The binder covered a surface of the bacterial methylated-DNA--protein-cysteine methyltransferase made up of a loop running into an arginine-bearing helix, a neighbouring patch with an exposed phenylalanine, and a basic helix to one side. Every structure and effect described here came from a computer model's assessment of the interface, not from measurement.

Target sequence: MPAPVIVHTVIDSPVGPLMLGAVGDALCLCGFADHANSAPRSLARLRKLTGLPAHEGASAVLEEAARQLRDYFAGRSKRFDLPLKPIGTDFQQRTWRALQTIPHGETISYRQLAERIGHPRATRAAGLANGANPLAVIIPCHRVIAADGSLGGFGAGPAVKRRLLALEGVLVS

Starting minibinder, 71 residues: DEEEEDDEALMAIASLLYKNGSDDDPKLMELLDPSSPKFKRFKRLMKKKYPSFEEMAKDKEAYKELLKIAR

Modelled complex:
């Protein structure tokens, strides 16, 4: 019986190449392949947390994720309906679930994120969990910005974050 | 037993991880989880050693203790 593996592939997007990764029938990774602090970092974390080897390849969930991402970037869809399995701690999981409640075209602050996860004084911890999001774009960590309206951090850098927000109709400095 | 105390510890740990470039280490992420035994152990030790978690976050030796507990 073959051991489970992380299957990954890279697709083009208007904001750069995206790496998608799956274990079985669930999407575990989406990140920017040309930014060390995005897909490469998320893949390294996924390998450490699962102990699984990673191989380039194809799967049904990767193909469907690619289709939905192309629809999102084309403006044909504002939401994702995919089997997601972001791997992390309970605190990270709560953070990522809270992110999924932020609608397309809206933003919240890091303080508001900390409040939504039940830890209203732990803004920086919420920010770190936000930054550890293994499913960029699909789980909308880019929709969290600083209270003063400035971007805050993003694994693919501020230019990509600004472009994602601009695609959603949000202008930030 | 206060949620405020956990939030203060979380904020301080996050500051230590950020200052030391450790925000991508999955073993250290257990210390950013109030339900984790490692978090509870670290919080307990640091309350004995420092007058506040804010003072703990300023001390380079606190990061060394954080690494020991994460092991």
């Amino acid at each position: 019986m073959p051991a489970p593996v992380i299957v990954h592939t890279v697709i083009d997007s208007p904001v750069g190449p995206l790496m998608l990764g799956a274990v079985g029938d669930a999407l575990c990774l989406c990140g920017f392949a040309d930014h060390a602090n995005s897909a490469p970092r998320s893949l390294a974390r996924l390998r450490k947390l699962t102990g699984l080897p990673a191989h380039e390849g194809a799967s049904a969930v990767l193909e469907e994720a690619a289709r939905q991402l192309r629809d999102y970037f084309a403006g044909r869809s504002k939401r994702f309906d995919l089997p997601l399995k972001p791997i992390g701690t309970d605190f990270q999981q709560r953070t990522w679930r809270a992110l999924q409640t932020i609608p397309h075209g809206e933003t919240i602050s890091y303080r508001q994120l900390a409040e939504r996860i039940g830890h209203p004084r732990a803004t920086r911890a919420a920010g770190l969990a936000n930054g550890a999001n293994p499913l960029a774009v699909i789980i909308p960590c880019h929709r969290v910005i600083a209270a003063d309206g400035s971007l805050g951090g993003f694994g693919a850098g501020p230019a990509v974050k600004r472009r994602l927000l601009a695609l959603e109709g949000v202008l930030v400095s | 037993d206060e949620e405020e105390e956990d939030d203060e510890a979380l904020m301080a740990i996050a500051s230590l991880l950020y200052k030391n470039g450790s925000d991508d280490d999955p073993k250290l992420m257990e210390l950013l989880d109030p339900s984790s035994p490692k978090f509870k152990r670290f919080k307990r030790l640091m309350k004995k050693k420092y007058p506040s978690f804010e003072e703990m976050a300023k001390d380079k030796e606190a990061y060394k203790e954080l690494l020991k507990i994460a092991r």

Each trial tested a binder mutation against the parent sequence, the best design up to that point.

## Trial 1: A14P

A14P reduced predicted binding. The binder's A14, in its first helix, had rested against target residues R124 and A125, and the mutant could not be placed with confidence. Proline lacks the backbone NH that a helix needs for hydrogen bonding, so it may have distorted this contact surface.

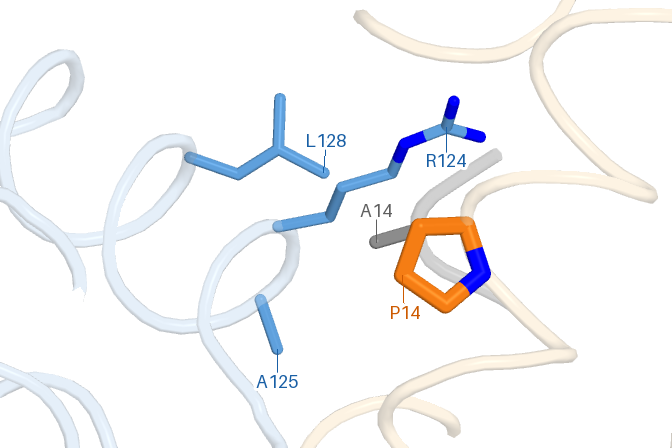
A14P near target R124, A125 and L128, with the old side chain gray, the new one orange and target residues blue. Each close-up shows one of several predicted models, with close polar atoms joined by dashes; the discussion ignores those that don't recur across predictions.

## Trial 2: D7E

D7E was a much poorer predicted binder. In the first helix, D7 had nestled against the target's H119, R121 and A122, hydrogen bonding to H119 and the R121 backbone. No reliable pose emerged with glutamate. The charge was the same, which suggests that the extra methylene overshot a closely spaced set of partners.

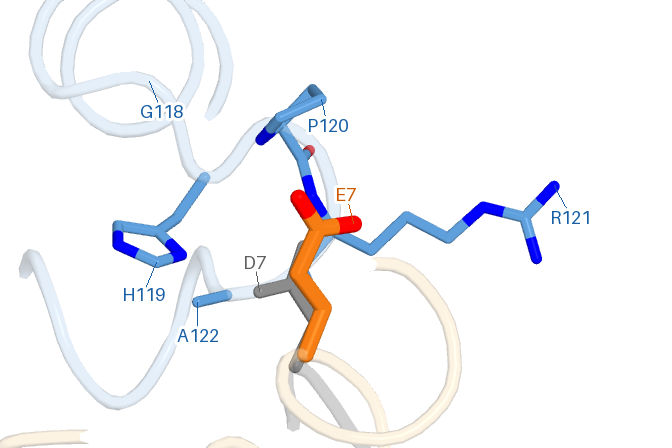
D7E beside the target loop from G118 to A122.

## Trial 3: S15D

S15D improved predicted binding. The serine, also in the first helix, had only grazed the target's R124, whereas aspartate formed a salt bridge with it. Pairing a carboxylate with this nearby positive charge probably accounted for the gain, and the mutant became the parent sequence.

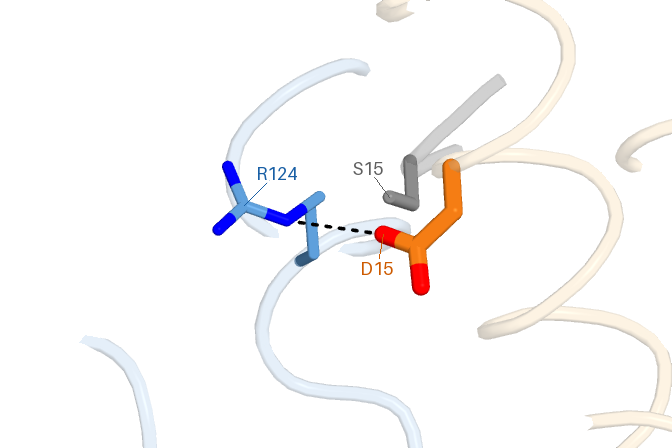
S15D and target R124.

## Trial 4: Y18F

With Y18F, predicted binding fell sharply, and the model found no dependable pose. Y18, further along the first helix, had made no consistent contact with the target, so the contacts did not explain why removing its hydroxyl cost so much.

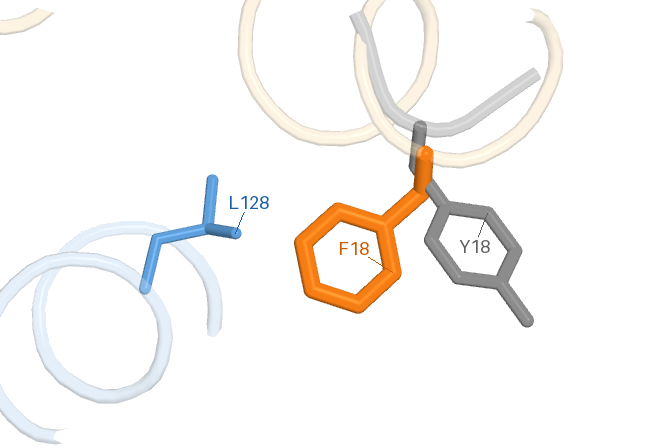
Y18F shown with target L128.

## Trial 5: D33R

D33R gave a far poorer predicted binder. D33, in a binder loop, had lain against the target's T89 and F91 and hydrogen bonded to the D90 backbone, despite the like charge of D90. Arginine might have relieved that repulsion, but it left the complex uncertain. Local fit apparently mattered more than charge pairing.

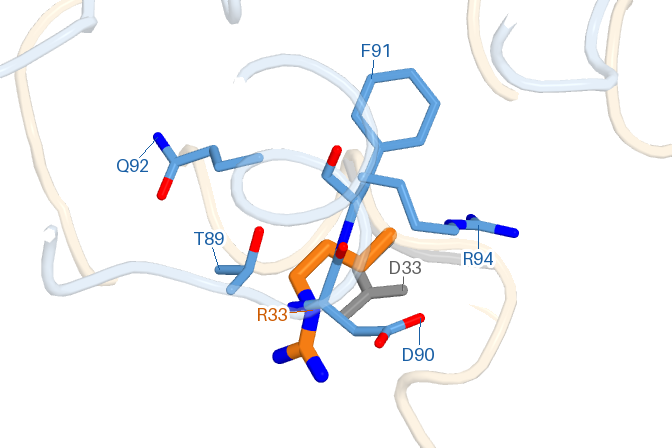
D33R laid onto the earlier design's pose, near target T89, D90, F91, Q92 and R94.

## Trial 6: A14E

Predicted binding was greatly reduced by A14E. Alanine's contact with the target's R124 and A125 gave way to an unresolved binding mode. Although an acid had helped at neighbouring position 15, position 14 probably faced the target helix too closely to admit a long, charged side chain.

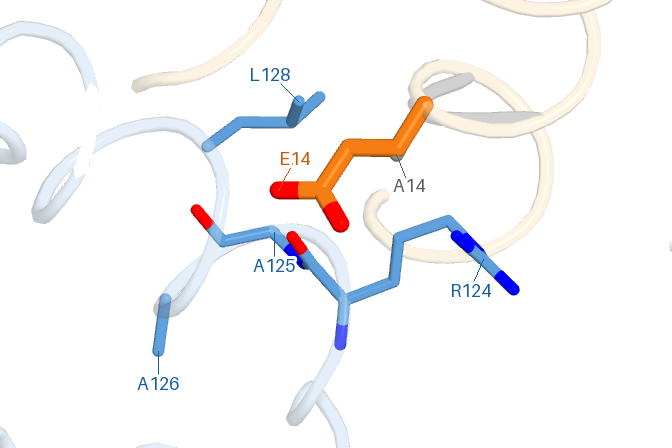
A14E superimposed on the earlier design's pose, by target R124, A125, A126 and L128.

## Trial 7: M11P

M11P made the design a much poorer predicted binder. From the first helix, M11 had leaned on the target's A122, T123 and R124, while the proline variant had no trustworthy placement. Proline probably both removed that reach and disturbed the helix carrying D7 and A14.

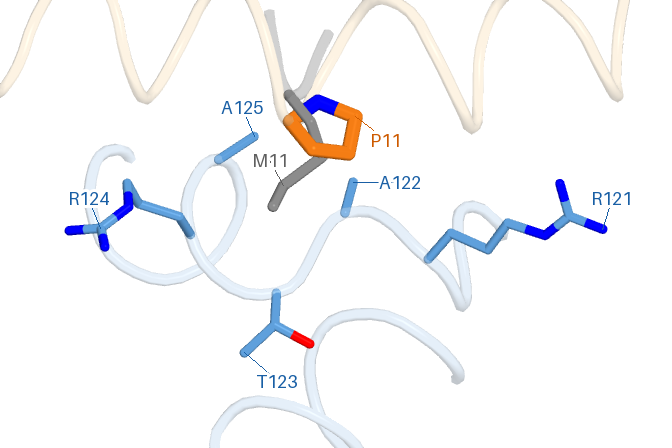
M11P opposite target residues R121 to A125.

## Trial 8: D33E

D33E reduced predicted binding. Glutamate kept contact with the target's F91, hydrogen bonded to its backbone, touched D90 and formed a salt bridge with R94. However, the T89 contact and the bond to the D90 backbone disappeared, and the binder's D7 lost touch with target A122. The new salt bridge seemingly did not make up for the shorter aspartate's fit.

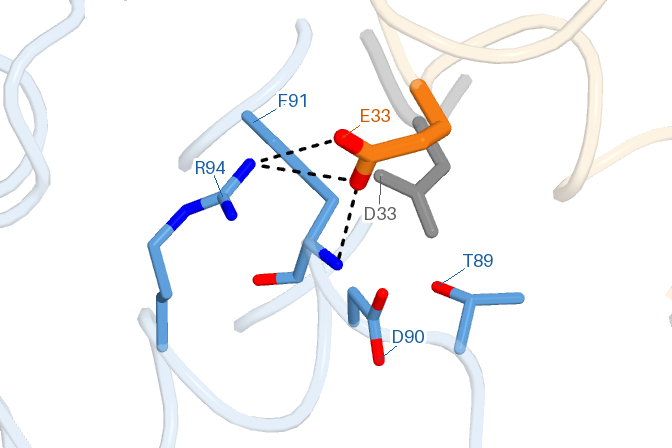
D33E with target T89, D90, F91 and R94.

## Trial 9: M11Q

M11Q was a far better predicted binder. Glutamine retained methionine's contact with the target's A122 and replaced its packing against T123 and R124 with hydrogen bonds to their backbone. These residues begin a target helix, where backbone groups often lack partners, so an amide plausibly suited the site better than a nonpolar chain.

Elsewhere, the binder's Y18 settled against target R124, and its P34 lost contact with target H119. The parent sequence now carried M11Q/S15D.

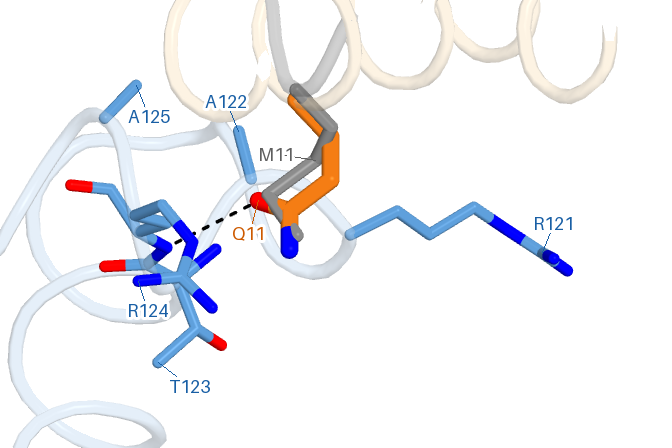
M11Q alongside target residues R121 to A125.

## Trial 10: Y18F

In this parent sequence, Y18F left predicted binding essentially unchanged. Phenylalanine lay against the target's R124 as tyrosine had, implying that the hydroxyl was dispensable here. The contrast with trial 4 suggested that the interface containing Q11 was more tolerant. Tyrosine was kept.

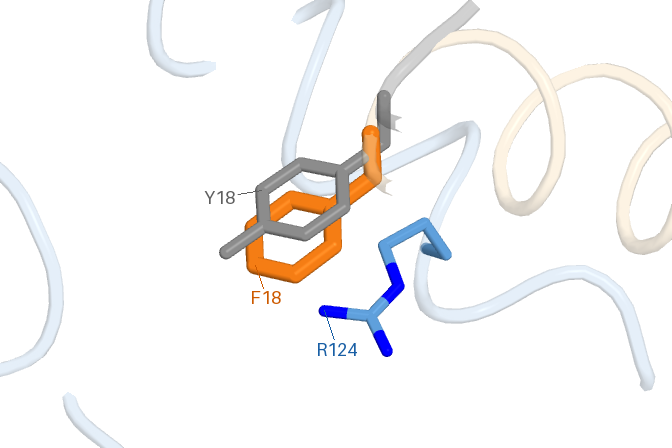
Y18F next to target R124.

## Trial 11: Y18W

Predicted binding was also about the same with Y18W. Tryptophan took over tyrosine's contact with the target's R124. Aromatic rings pair well with arginine, but the larger ring found no additional partner, and Y18 again stayed.

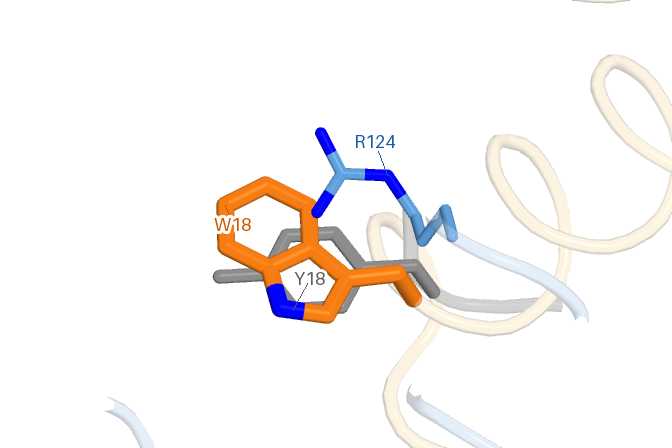
Y18W next to target R124.

## Trial 12: A14K

A14K strongly reduced predicted binding. Where alanine had fitted against the target's R124 and A125, lysine yielded no convincing complex. Repulsion from R124 may have contributed, but glutamate had also fared badly, making lack of room the likelier shared cause.

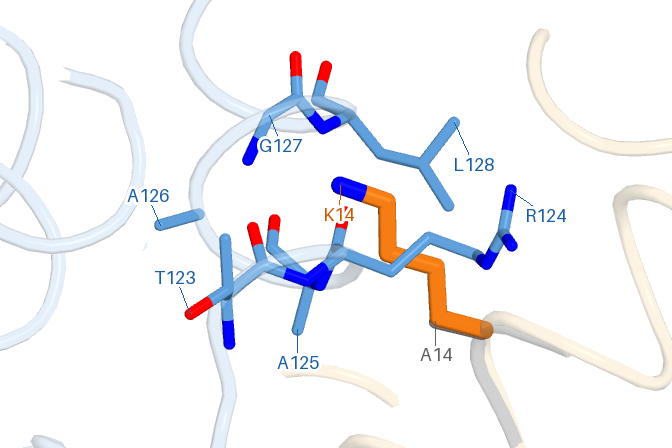
A14K placed on the earlier design's pose, facing target residues T123 to L128.

## Trial 13: D33P

The D33P mutant was a much poorer predicted binder, and its position on the target was uncertain. Proline has no side-chain group to replace aspartate's hydrogen bond to the target's D90 backbone, and its rigid ring may have reshaped the loop beside T89 and F91.

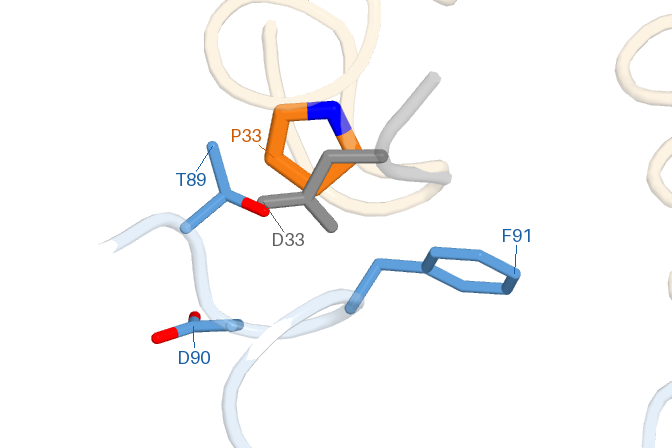
D33P overlaid on the earlier design's pose, with target T89, D90 and F91.

## Trial 14: M29A

M29A caused a large reduction in predicted binding. M29, in the binder's second helix, had packed against the target's Q92, whereas alanine only brushed Q92 and T89. The binder's D23 gained a contact with target L128, which did not compensate. Methionine's length was probably needed to fill the space beside Q92.

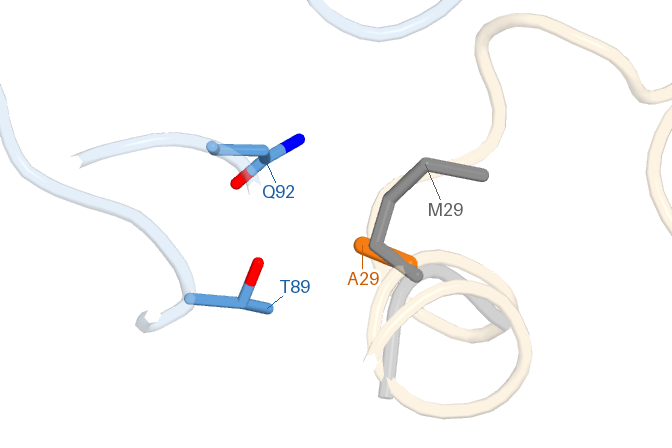
M29A near target T89 and Q92.

## Trial 15: D33R

Tested in the M11Q/S15D parent sequence, D33R was again a far poorer predicted binder. No credible pose replaced aspartate's contacts with the target's T89, D90 and F91. Unlike the sensitivity at position 18, this one persisted, consistent with a specific need for the short side chain.

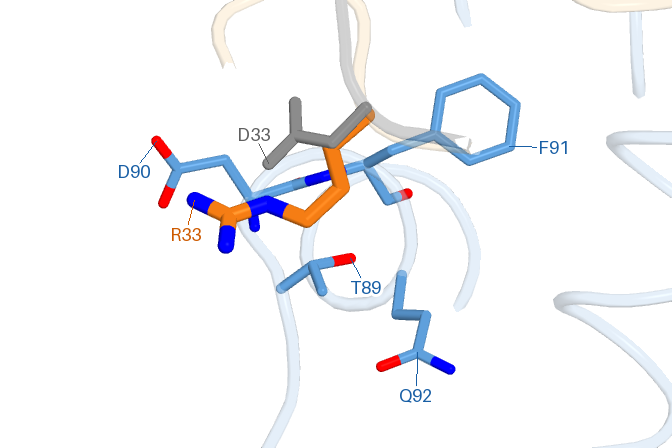
D33R set onto the earlier design's pose, beside target residues T89 to Q92.

## Trial 16: L10M

Predicted binding was reduced with L10M. In the first helix, methionine kept leucine's contacts with the target's H119 and A122 and also reached F91 and A125. The binder's L17 gained contact with target L128, and its D33 bonded to the F91 backbone. However, binder P34 lost its packing on F91, and binder S35 its hydrogen bond to D90. The longer side chain may have unsettled that loop, so L10 was retained.

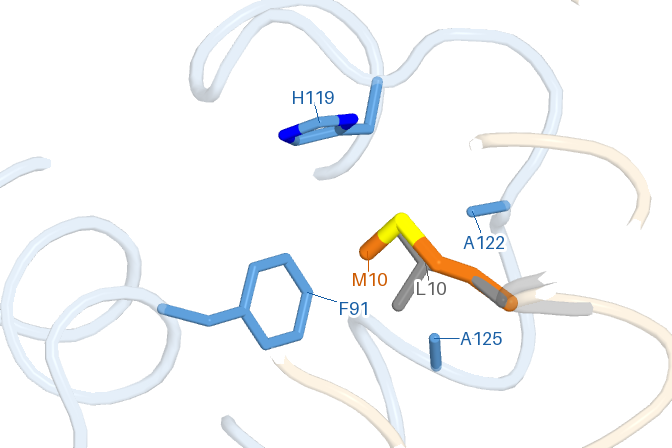
L10M among target F91, H119, A122 and A125.

## What the predictions favor

The best design was M11Q/S15D, a far better predicted binder than the start, with a confidently modelled interface.

Final sequence: DEEEEDDEALQAIADLLYKNGSDDDPKLMELLDPSSPKFKRFKRLMKKKYPSFEEMAKDKEAYKELLKIAR

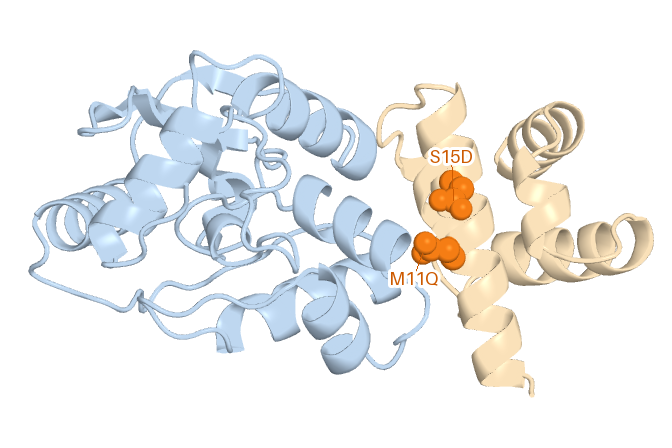
The final complex, with the target pale blue, the binder pale orange and the side chains changed from the start as orange spheres.

Against the target's H119 to A125, the predictions favored a first helix with a short acid at position 7, leucine at 10, a backbone-bonding glutamine at 11, a small alanine at 14 and an acid at 15 to pair with R124. Once Q11 was present, tyrosine, phenylalanine and tryptophan served about equally at 18.

At the target's T89 to Q92, they favored methionine over alanine at binder position 29, and aspartate over every replacement tried at 33, despite the nearby D90. The final model also contained salt bridges from binder E4, D24 and D25 to target R121, R41 and K48, respectively, and packing of binder L32 on target L128, although no trial tested these positions.

The changes to avoid were proline at 11, 14 or 33, long charged side chains at 14, and lengthening at 7, 10 or 33. On this surface, the predictions favored side chains of the appropriate reach over those that simply offered more contacts or an opposite charge.